# Mutating a minibinder against a RelE family toxin

The target is the RelE family toxin component of a toxin-antitoxin system from Enterobacteriaceae.

Target sequence: MSFRPQPEPTPKTLIESPDKGDLIQKTGGLRKVRMATGNQGKSGSARVIYFLATAEVIYLVMAYPKSTKDSLTDAEKAALKTLTQQLKDEV

Starting binder: SIAEEIAKEYGLPMLKIDLSPPEGESAEELEKRLIAEAKKQIDANPNLSPEEKARYFRILKKFVESTAPKRVESKKNGEPPPFLILAPLPLKRQ

Predicted starting complex, target first:
């Protein structure tokens, strides 16, 4: 019996398990997940912000390097909450 | 960018709208420019159905109208993210 480590997060991983991302307070239900970056052998992580709108669709909302931004500000969260309210209204 | 890499890897339609106002742009000027940019990008996207184009425009227009004054004020006090990505990522292939 062998232990299988979880692979680095990718868009395919997100599609297969969309509820694994952490909920972000004050955003109306946005989630965050870390994703590996770099097609040219550079290693790094991006924070990807998304909204799990239905069982059939996710909206990618933002992405930024973790090295440049640790967390969303309250102003950013309030602006994104407006977006999630509009996304909810259209589902 | 990272969002562009993700969208390209999966072949996803992506709307990328720069929310950063130029220096001196009023909230009204920002609103008009972003709505026009959203319409231009949505209309130009060959992978969106007419229903999707209408839906995304409604979402982006309401978002822009709701947030333009706060975006101008936030730039003066701190940095919001420089762009908004709106890329539907389907959970089913069929």

All structures and binding effects described here are computed, not measured.

## Glutamate 79 to methionine, leucine 89 to isoleucine

This pair of binder mutations is predicted to be neutral, so the starting design remains the baseline. On strand 2, Ile89 keeps leucine's backbone hydrogen bond to target Ile58 and its packing against Ile15 and Ile58, and adds target Leu60. Loop position 79 only grazes the target with either side chain.

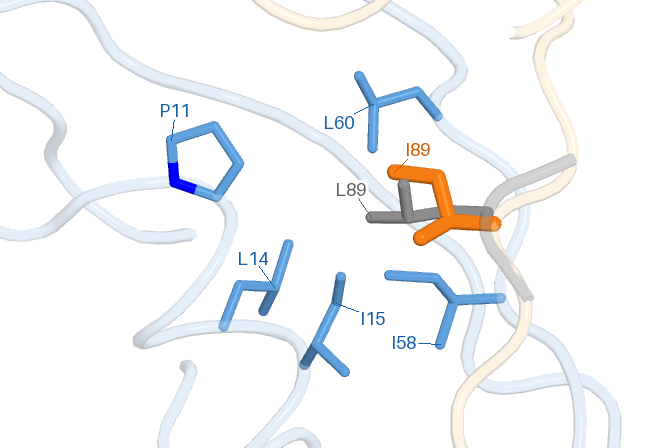
Leucine 89 to isoleucine, with the old side chain gray, the new one orange, and target residues including Ile15, Ile58 and Leu60 blue. In every panel, a dashed line is a polar contact in that particular model; only those that persist from model to model count as bonds in the text.

## Arginine 55 to tyrosine, lysine 62 to asparagine

Predicted binding is weaker. In the baseline, these helix 3 residues lie against target Glu90 and Gln86, respectively. The variant cannot be placed reliably, but losing two long, positive side chains along this polar, partly acidic stretch is a plausible cost.

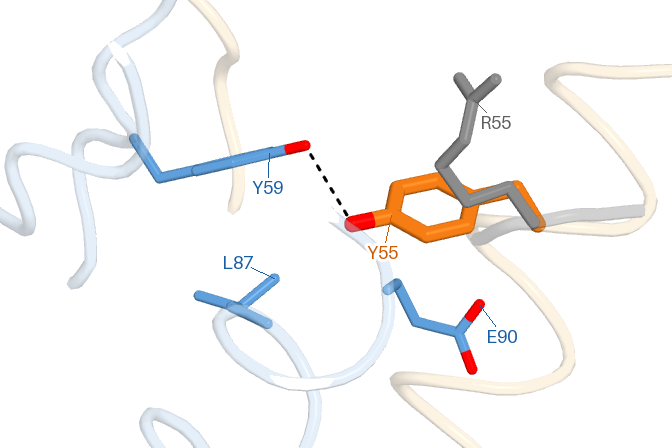
Arginine 55 to tyrosine, with target Tyr59, Leu87 and Glu90.

## Leucine 12 to serine, threonine 67 to valine

Predicted binding is much stronger, and both mutations enter the baseline. Thr67 packed against target Ala79 and Thr82; Val67 keeps Ala79, while binder Ser66 takes up Thr82 and binder Ile2 gains target Met35. Swapping a hydroxyl for a methyl may suit the nonpolar alanine. Position 12 has no lasting contact either way, though it could contribute through the fold.

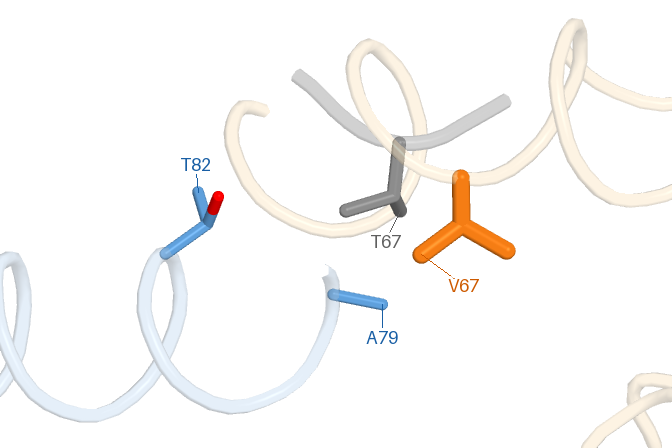
Threonine 67 to valine, with target Ala79 and Thr82.

## Glutamate 5 to arginine, alanine 87 to valine

The pair is predicted to be beneficial and is carried forward. Glu5 had no stable partner, whereas Arg5 hydrogen bonds to the backbone of target Thr37. Val87 repeats alanine's packing and backbone bond with target Leu60. The arginine therefore looks the likelier contributor, although it is not tested alone, and binder Ile2 and Ile6 give up some packing.

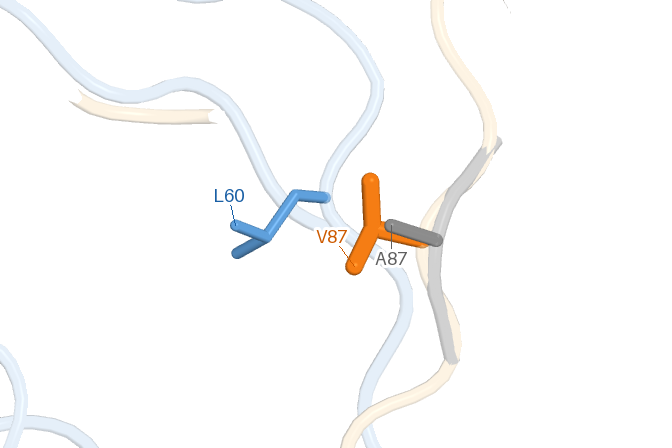
Alanine 87 to valine, with target Leu60.

## Isoleucine 2 to tyrosine, proline 88 to isoleucine, lysine 92 to tyrosine, arginine 93 to lysine

Together these are predicted to be strongly deleterious, leaving no trustworthy binding mode. Ile2 rested on target Met35 and Ala46, and Pro88 on target Tyr59. Since positions 92 and 93 had no persistent contacts, I suspect the bulkier ring at 2 or the loss of proline's rigidity.

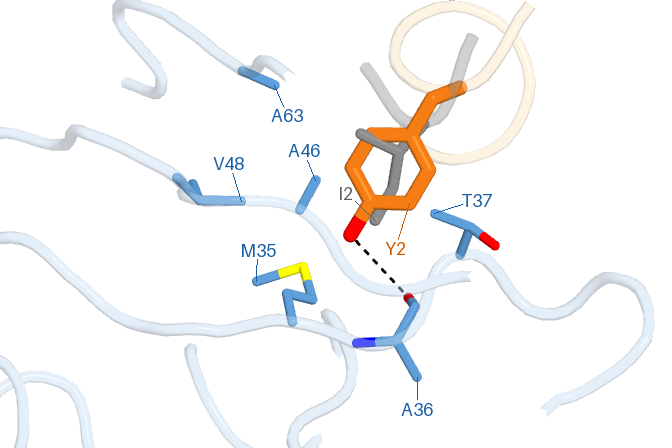
Isoleucine 2 to tyrosine, with target residues including Met35 and Ala46.

## Tyrosine 56 to isoleucine, leucine 84 to tyrosine

Here predicted binding is much weaker. Leu84 sat against target Val61 and Leu83, but Tyr84 finds no steady partner, and Ile56 loses a glancing contact with target Tyr59. Binder Pro81 also leaves target Met62. The hydrophobic site around 84 may not accommodate a larger, polar-tipped ring.

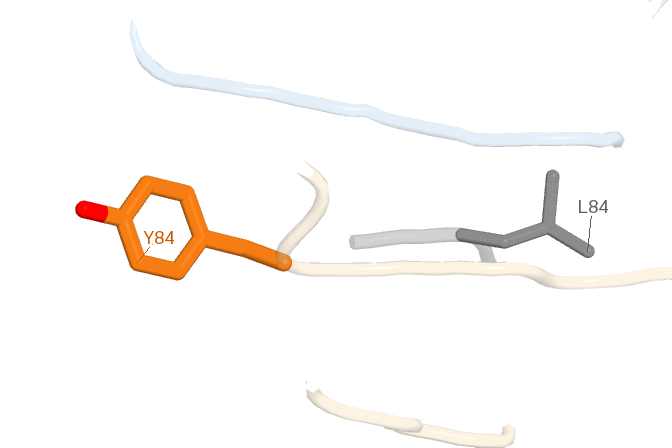
Leucine 84 to tyrosine, with the old binder laid onto the new pose and no target residue near enough to draw.

## Arginine 58 to lysine, lysine 62 to leucine, leucine 86 to serine, leucine 89 to phenylalanine

This variant is predicted to be highly deleterious, and its placement is uncertain. Serine removes the nonpolar bulk that covered target Tyr59, and phenylalanine may crowd target Ile58 and Leu60. Arg58's salt bridge to target Glu90 and Lys62's contact with target Gln86 are also at stake, so no single cause stands out.

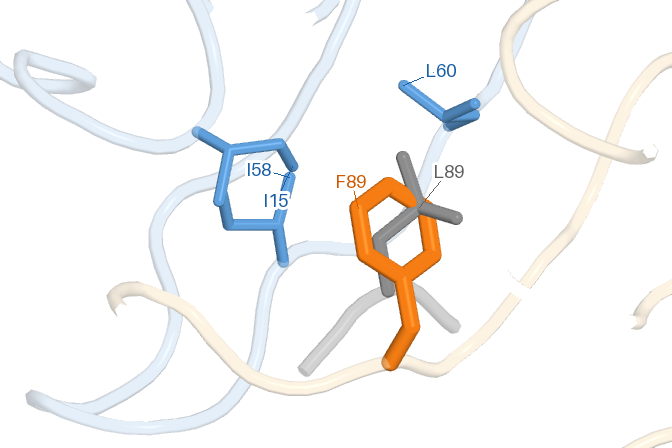
Leucine 89 to phenylalanine, with target Ile15, Ile58 and Leu60.

## Phenylalanine 63 to arginine, proline 81 to arginine

Predicted binding weakens, and the binder shifts. Phe63 lay on target Ala79 and Leu83; Arg63 instead meets target Val57 and hydrogen bonds to target Tyr59. Arg81 loses proline's contacts with target Met62 and Glu76, and binder Arg58 loses its salt bridge. A charge is probably a poor match for the nonpolar patch the ring covered.

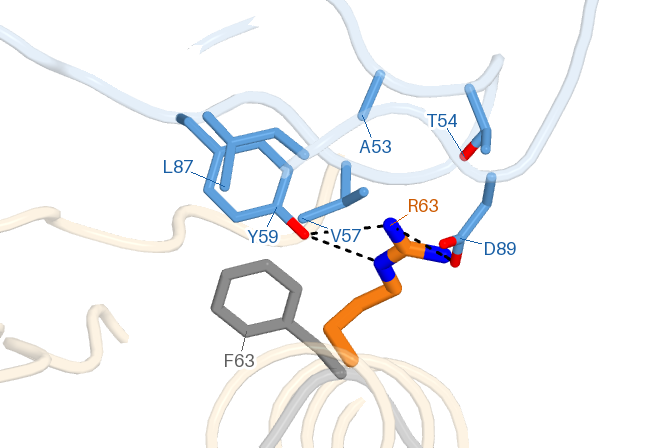
Phenylalanine 63 to arginine, with the old binder laid onto the new pose and target residues including Val57 and Tyr59.

## Proline 80 to valine, leucine 84 to aspartate, isoleucine 85 to glycine, arginine 93 to leucine

The prediction is much weaker binding, with no dependable pose. Positions 80 and 93 were peripheral, which points toward strand 2. Aspartate puts a charge where Leu84 met target Val61 and Leu83. Glycine removes Ile85's packing along target Leu60 to Met62 and may loosen its backbone pairing with Val61.

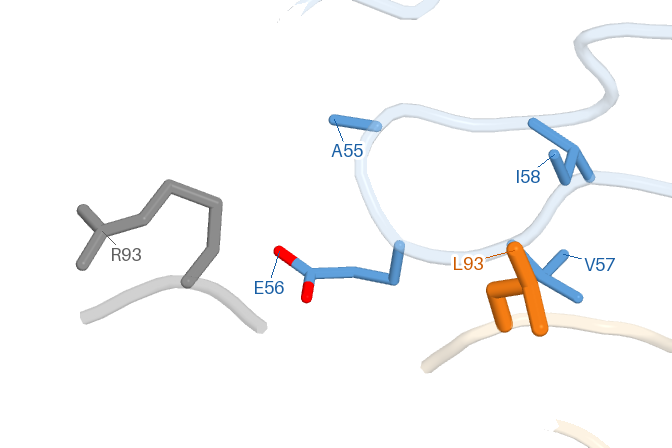
Arginine 93 to leucine, with the variant laid onto the earlier design's pose beside target Ala55 through Ile58.

## Proline 80 to lysine, leucine 91 to histidine

These mutations are predicted to be deleterious. Leu91 nestled among target Ile15, Pro18 and Ala55 through Ile58. Histidine keeps the backbone bond to target Glu56 and adds a hydrogen bond to the backbone of Ile15, but stops packing against Ile15 and Val57, suggesting that this pocket prefers an aliphatic group. Lys80 also loses proline's light contacts.

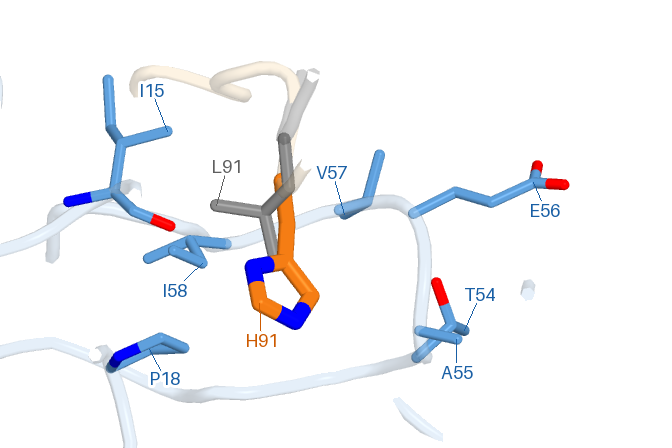
Leucine 91 to histidine, with target residues including Ile15, Pro18 and Glu56.

## Tyrosine 10 to aspartate, glutamate 79 to leucine

Weaker binding is predicted. Tyr10 leaned on target Ile15, which the short, charged aspartate hardly reaches. Position 79 stays marginal as leucine, so the lost aromatic packing is the more natural explanation.

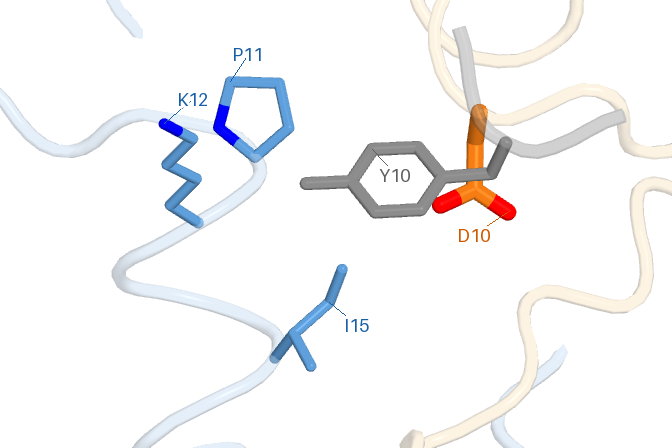
Tyrosine 10 to aspartate, with target Pro11, Lys12 and Ile15.

## Isoleucine 6 to lysine, glutamate 79 to asparagine

The predicted effect is severely deleterious, and no convincing complex emerges. Ile6 was tucked against target Pro11 and Leu60, where burying a lysine should be costly. Glu79 only brushed the target and seems less likely to matter.

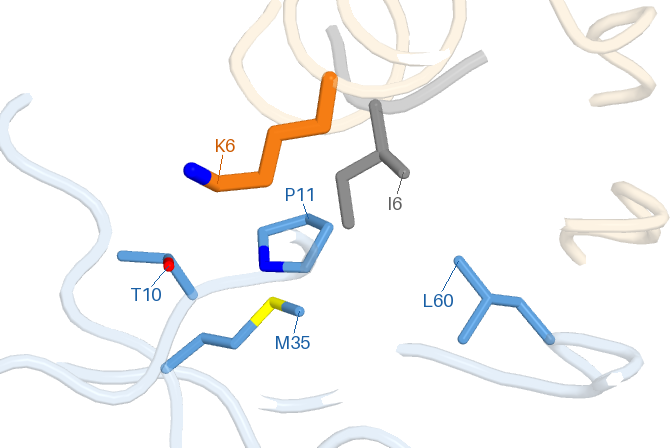
Isoleucine 6 to lysine, with target Thr10, Pro11, Met35 and Leu60.

## Valine 87 to leucine, lysine 92 to threonine

This combination is predicted to be neutral and is not kept. Leu87 preserves valine's packing and backbone bond with target Leu60, although binder Ile6 loses touch with that residue. Thr92, replacing an unengaged lysine, merely skims target Ile15. Position 87 seems to work mainly through its backbone.

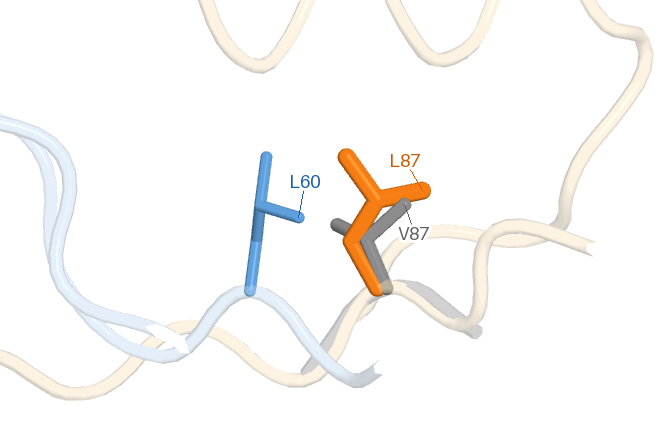
Valine 87 to leucine, with target Leu60.

## Tyrosine 10 to glutamine, isoleucine 59 to tyrosine

Binding is predicted to be weaker. Gln10 still contacts target Ile15, and Tyr59 retains isoleucine's packing against target Gln86, Leu87 and Glu90 while adding hydrogen bonds to Gln86 and Glu90. The contacts do not explain the decline.

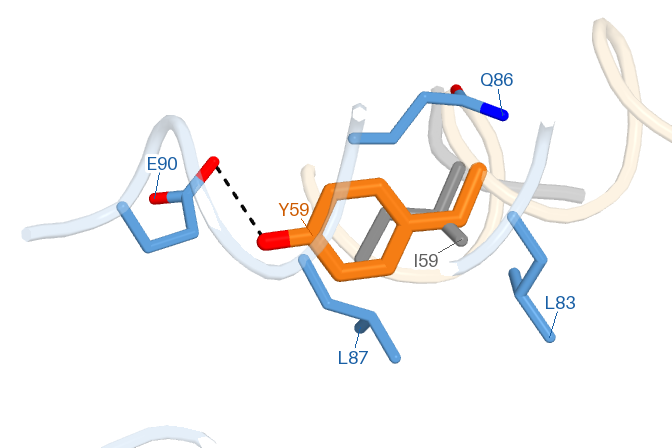
Isoleucine 59 to tyrosine, with target Leu83, Gln86, Leu87 and Glu90.

## Arginine 5 to glutamate, leucine 89 to proline

Predicted binding is far weaker. Proline has no amide hydrogen to donate, and position 89 loses its backbone bond to target Ile58, moving from target Ile58 and Leu60 to Val57 and Tyr59. Binder Leu91 also slips off target Pro18. Disrupted strand pairing is the likely cause, though position 5 also trades its hydrogen bond from target Thr37 to Gly38.

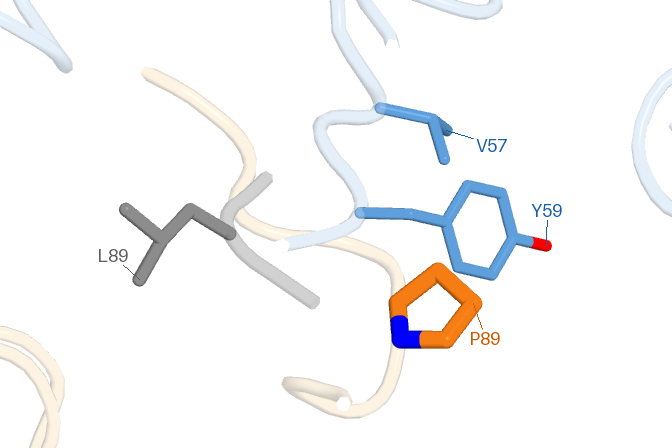
Leucine 89 to proline, with the old binder laid onto the new pose beside target Val57 and Tyr59.

## Arginine 55 to histidine, leucine 84 to phenylalanine, leucine 89 to aspartate, leucine 91 to phenylalanine

This set is predicted to be strongly deleterious and yields no reliable geometry. Judging from the baseline, aspartate would bring a charge against target Ile58 and Leu60, the phenylalanines could overfill sites that suit leucine, and histidine may fall short of target Glu90.

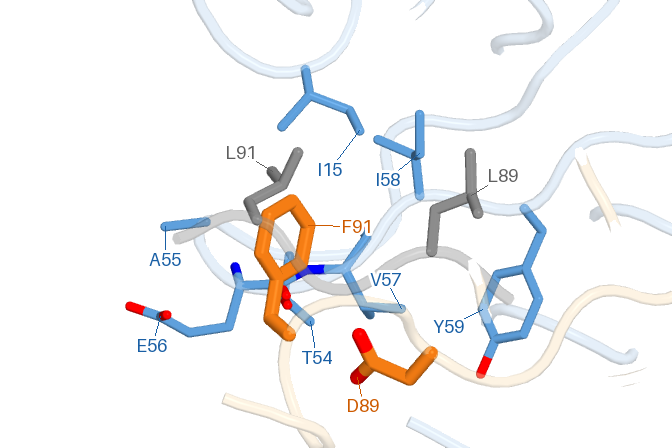
Leucine 91 to phenylalanine and leucine 89 to aspartate, with the variant laid onto the earlier design's pose beside target Ile15 and Thr54 through Tyr59.

## Arginine 5 to tryptophan, isoleucine 59 to tyrosine, phenylalanine 63 to methionine, valine 87 to phenylalanine

Much weaker binding is predicted, without a well-defined pose. The mutations remove the arginine that bonded to target Thr37 and the ring over target Ala79 and Leu83, and add bulk beside target Leu87 and Leu60. Any of these could contribute.

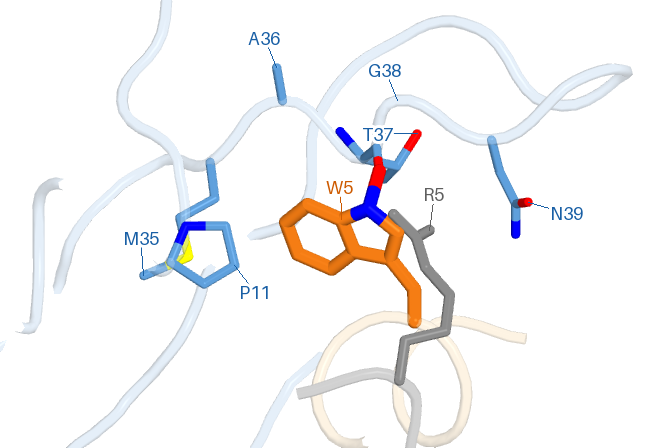
Arginine 5 to tryptophan, with target Pro11 and Met35 through Asn39.

## Leucine 60 to isoleucine, proline 82 to phenylalanine, valine 87 to alanine, leucine 89 to isoleucine

The variant is predicted to be beneficial and becomes the baseline. Pro82 scarcely reached target Glu76, whereas Phe82 settles among target Met62, Glu76, Ala79 and Leu80. Ile89 adds target Ile15, Ala87 keeps only its backbone bond to target Leu60, and binder position 60 has no stable contact before or after. Binder Glu79 also gains a hydrogen bond to target Thr73. As Ile89 appeared earlier in a neutral pair, the new ring is the likeliest contributor, though no variant isolates it.

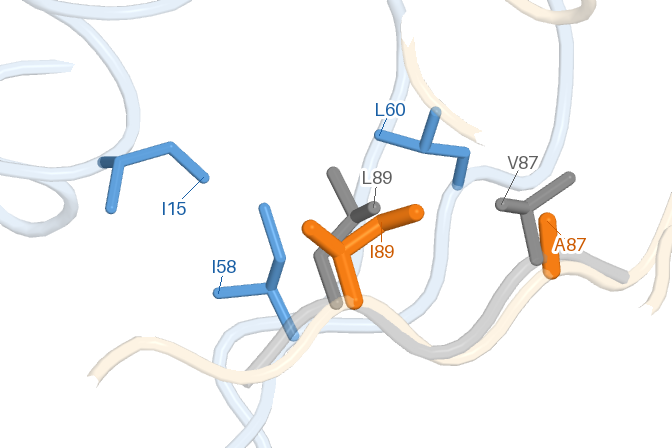
Leucine 89 to isoleucine and valine 87 to alanine, with target Ile15, Ile58 and Leu60.

## The resulting design

That baseline is the best design overall, with much stronger predicted binding than the start. It carries Arg5, Ser12, Ile60, Val67, Phe82 and Ile89, with position 87 back at alanine.

Final binder: SIAERIAKEYGSPMLKIDLSPPEGESAEELEKRLIAEAKKQIDANPNLSPEEKARYFRIIKKFVESVAPKRVESKKNGEPPFFLILAPIPLKRQ

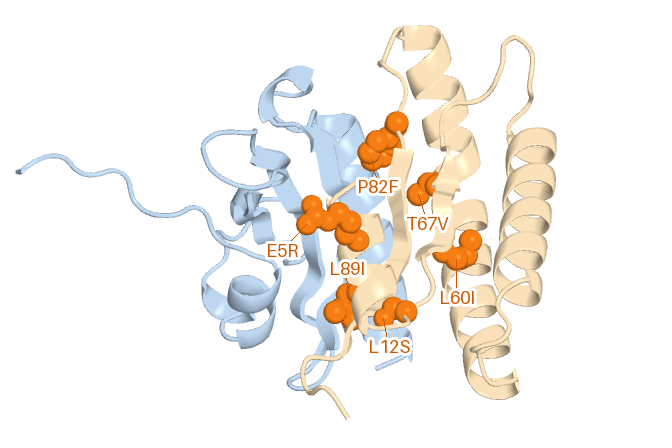
The whole final complex, with the target pale blue, the binder pale orange, and side chains that differ from the start as orange spheres.

## What this target wants

The predictions favor an extended binder segment whose positions 85, 87, 89 and 91 pair with the backbone of target Val61, Leu60, Ile58 and Glu56. Aliphatic side chains suit it: leucine at 84, 86 and 91, isoleucine at 85, either at 89, and alanine, valine or leucine at 87.

Against the target helix, they favor nonpolar binder residues Ile59, Phe63, Val67 and Phe82, with binder Arg55, Arg58 and Lys62 facing target Glu90 and Gln86. On binder helix 1, Ile2, Ile6 and Tyr10 cover target Met35, Pro11 and Ile15, while binder Arg5 reaches the backbone of target Thr37.

Because mutations always come in groups, these preferences are inferences. Still, the predictions argue against charges at hydrophobic contacts, against introducing glycine or proline at paired strand positions, and against replacing well-packed aliphatic residues with rings, even when a new hydrogen bond comes with them.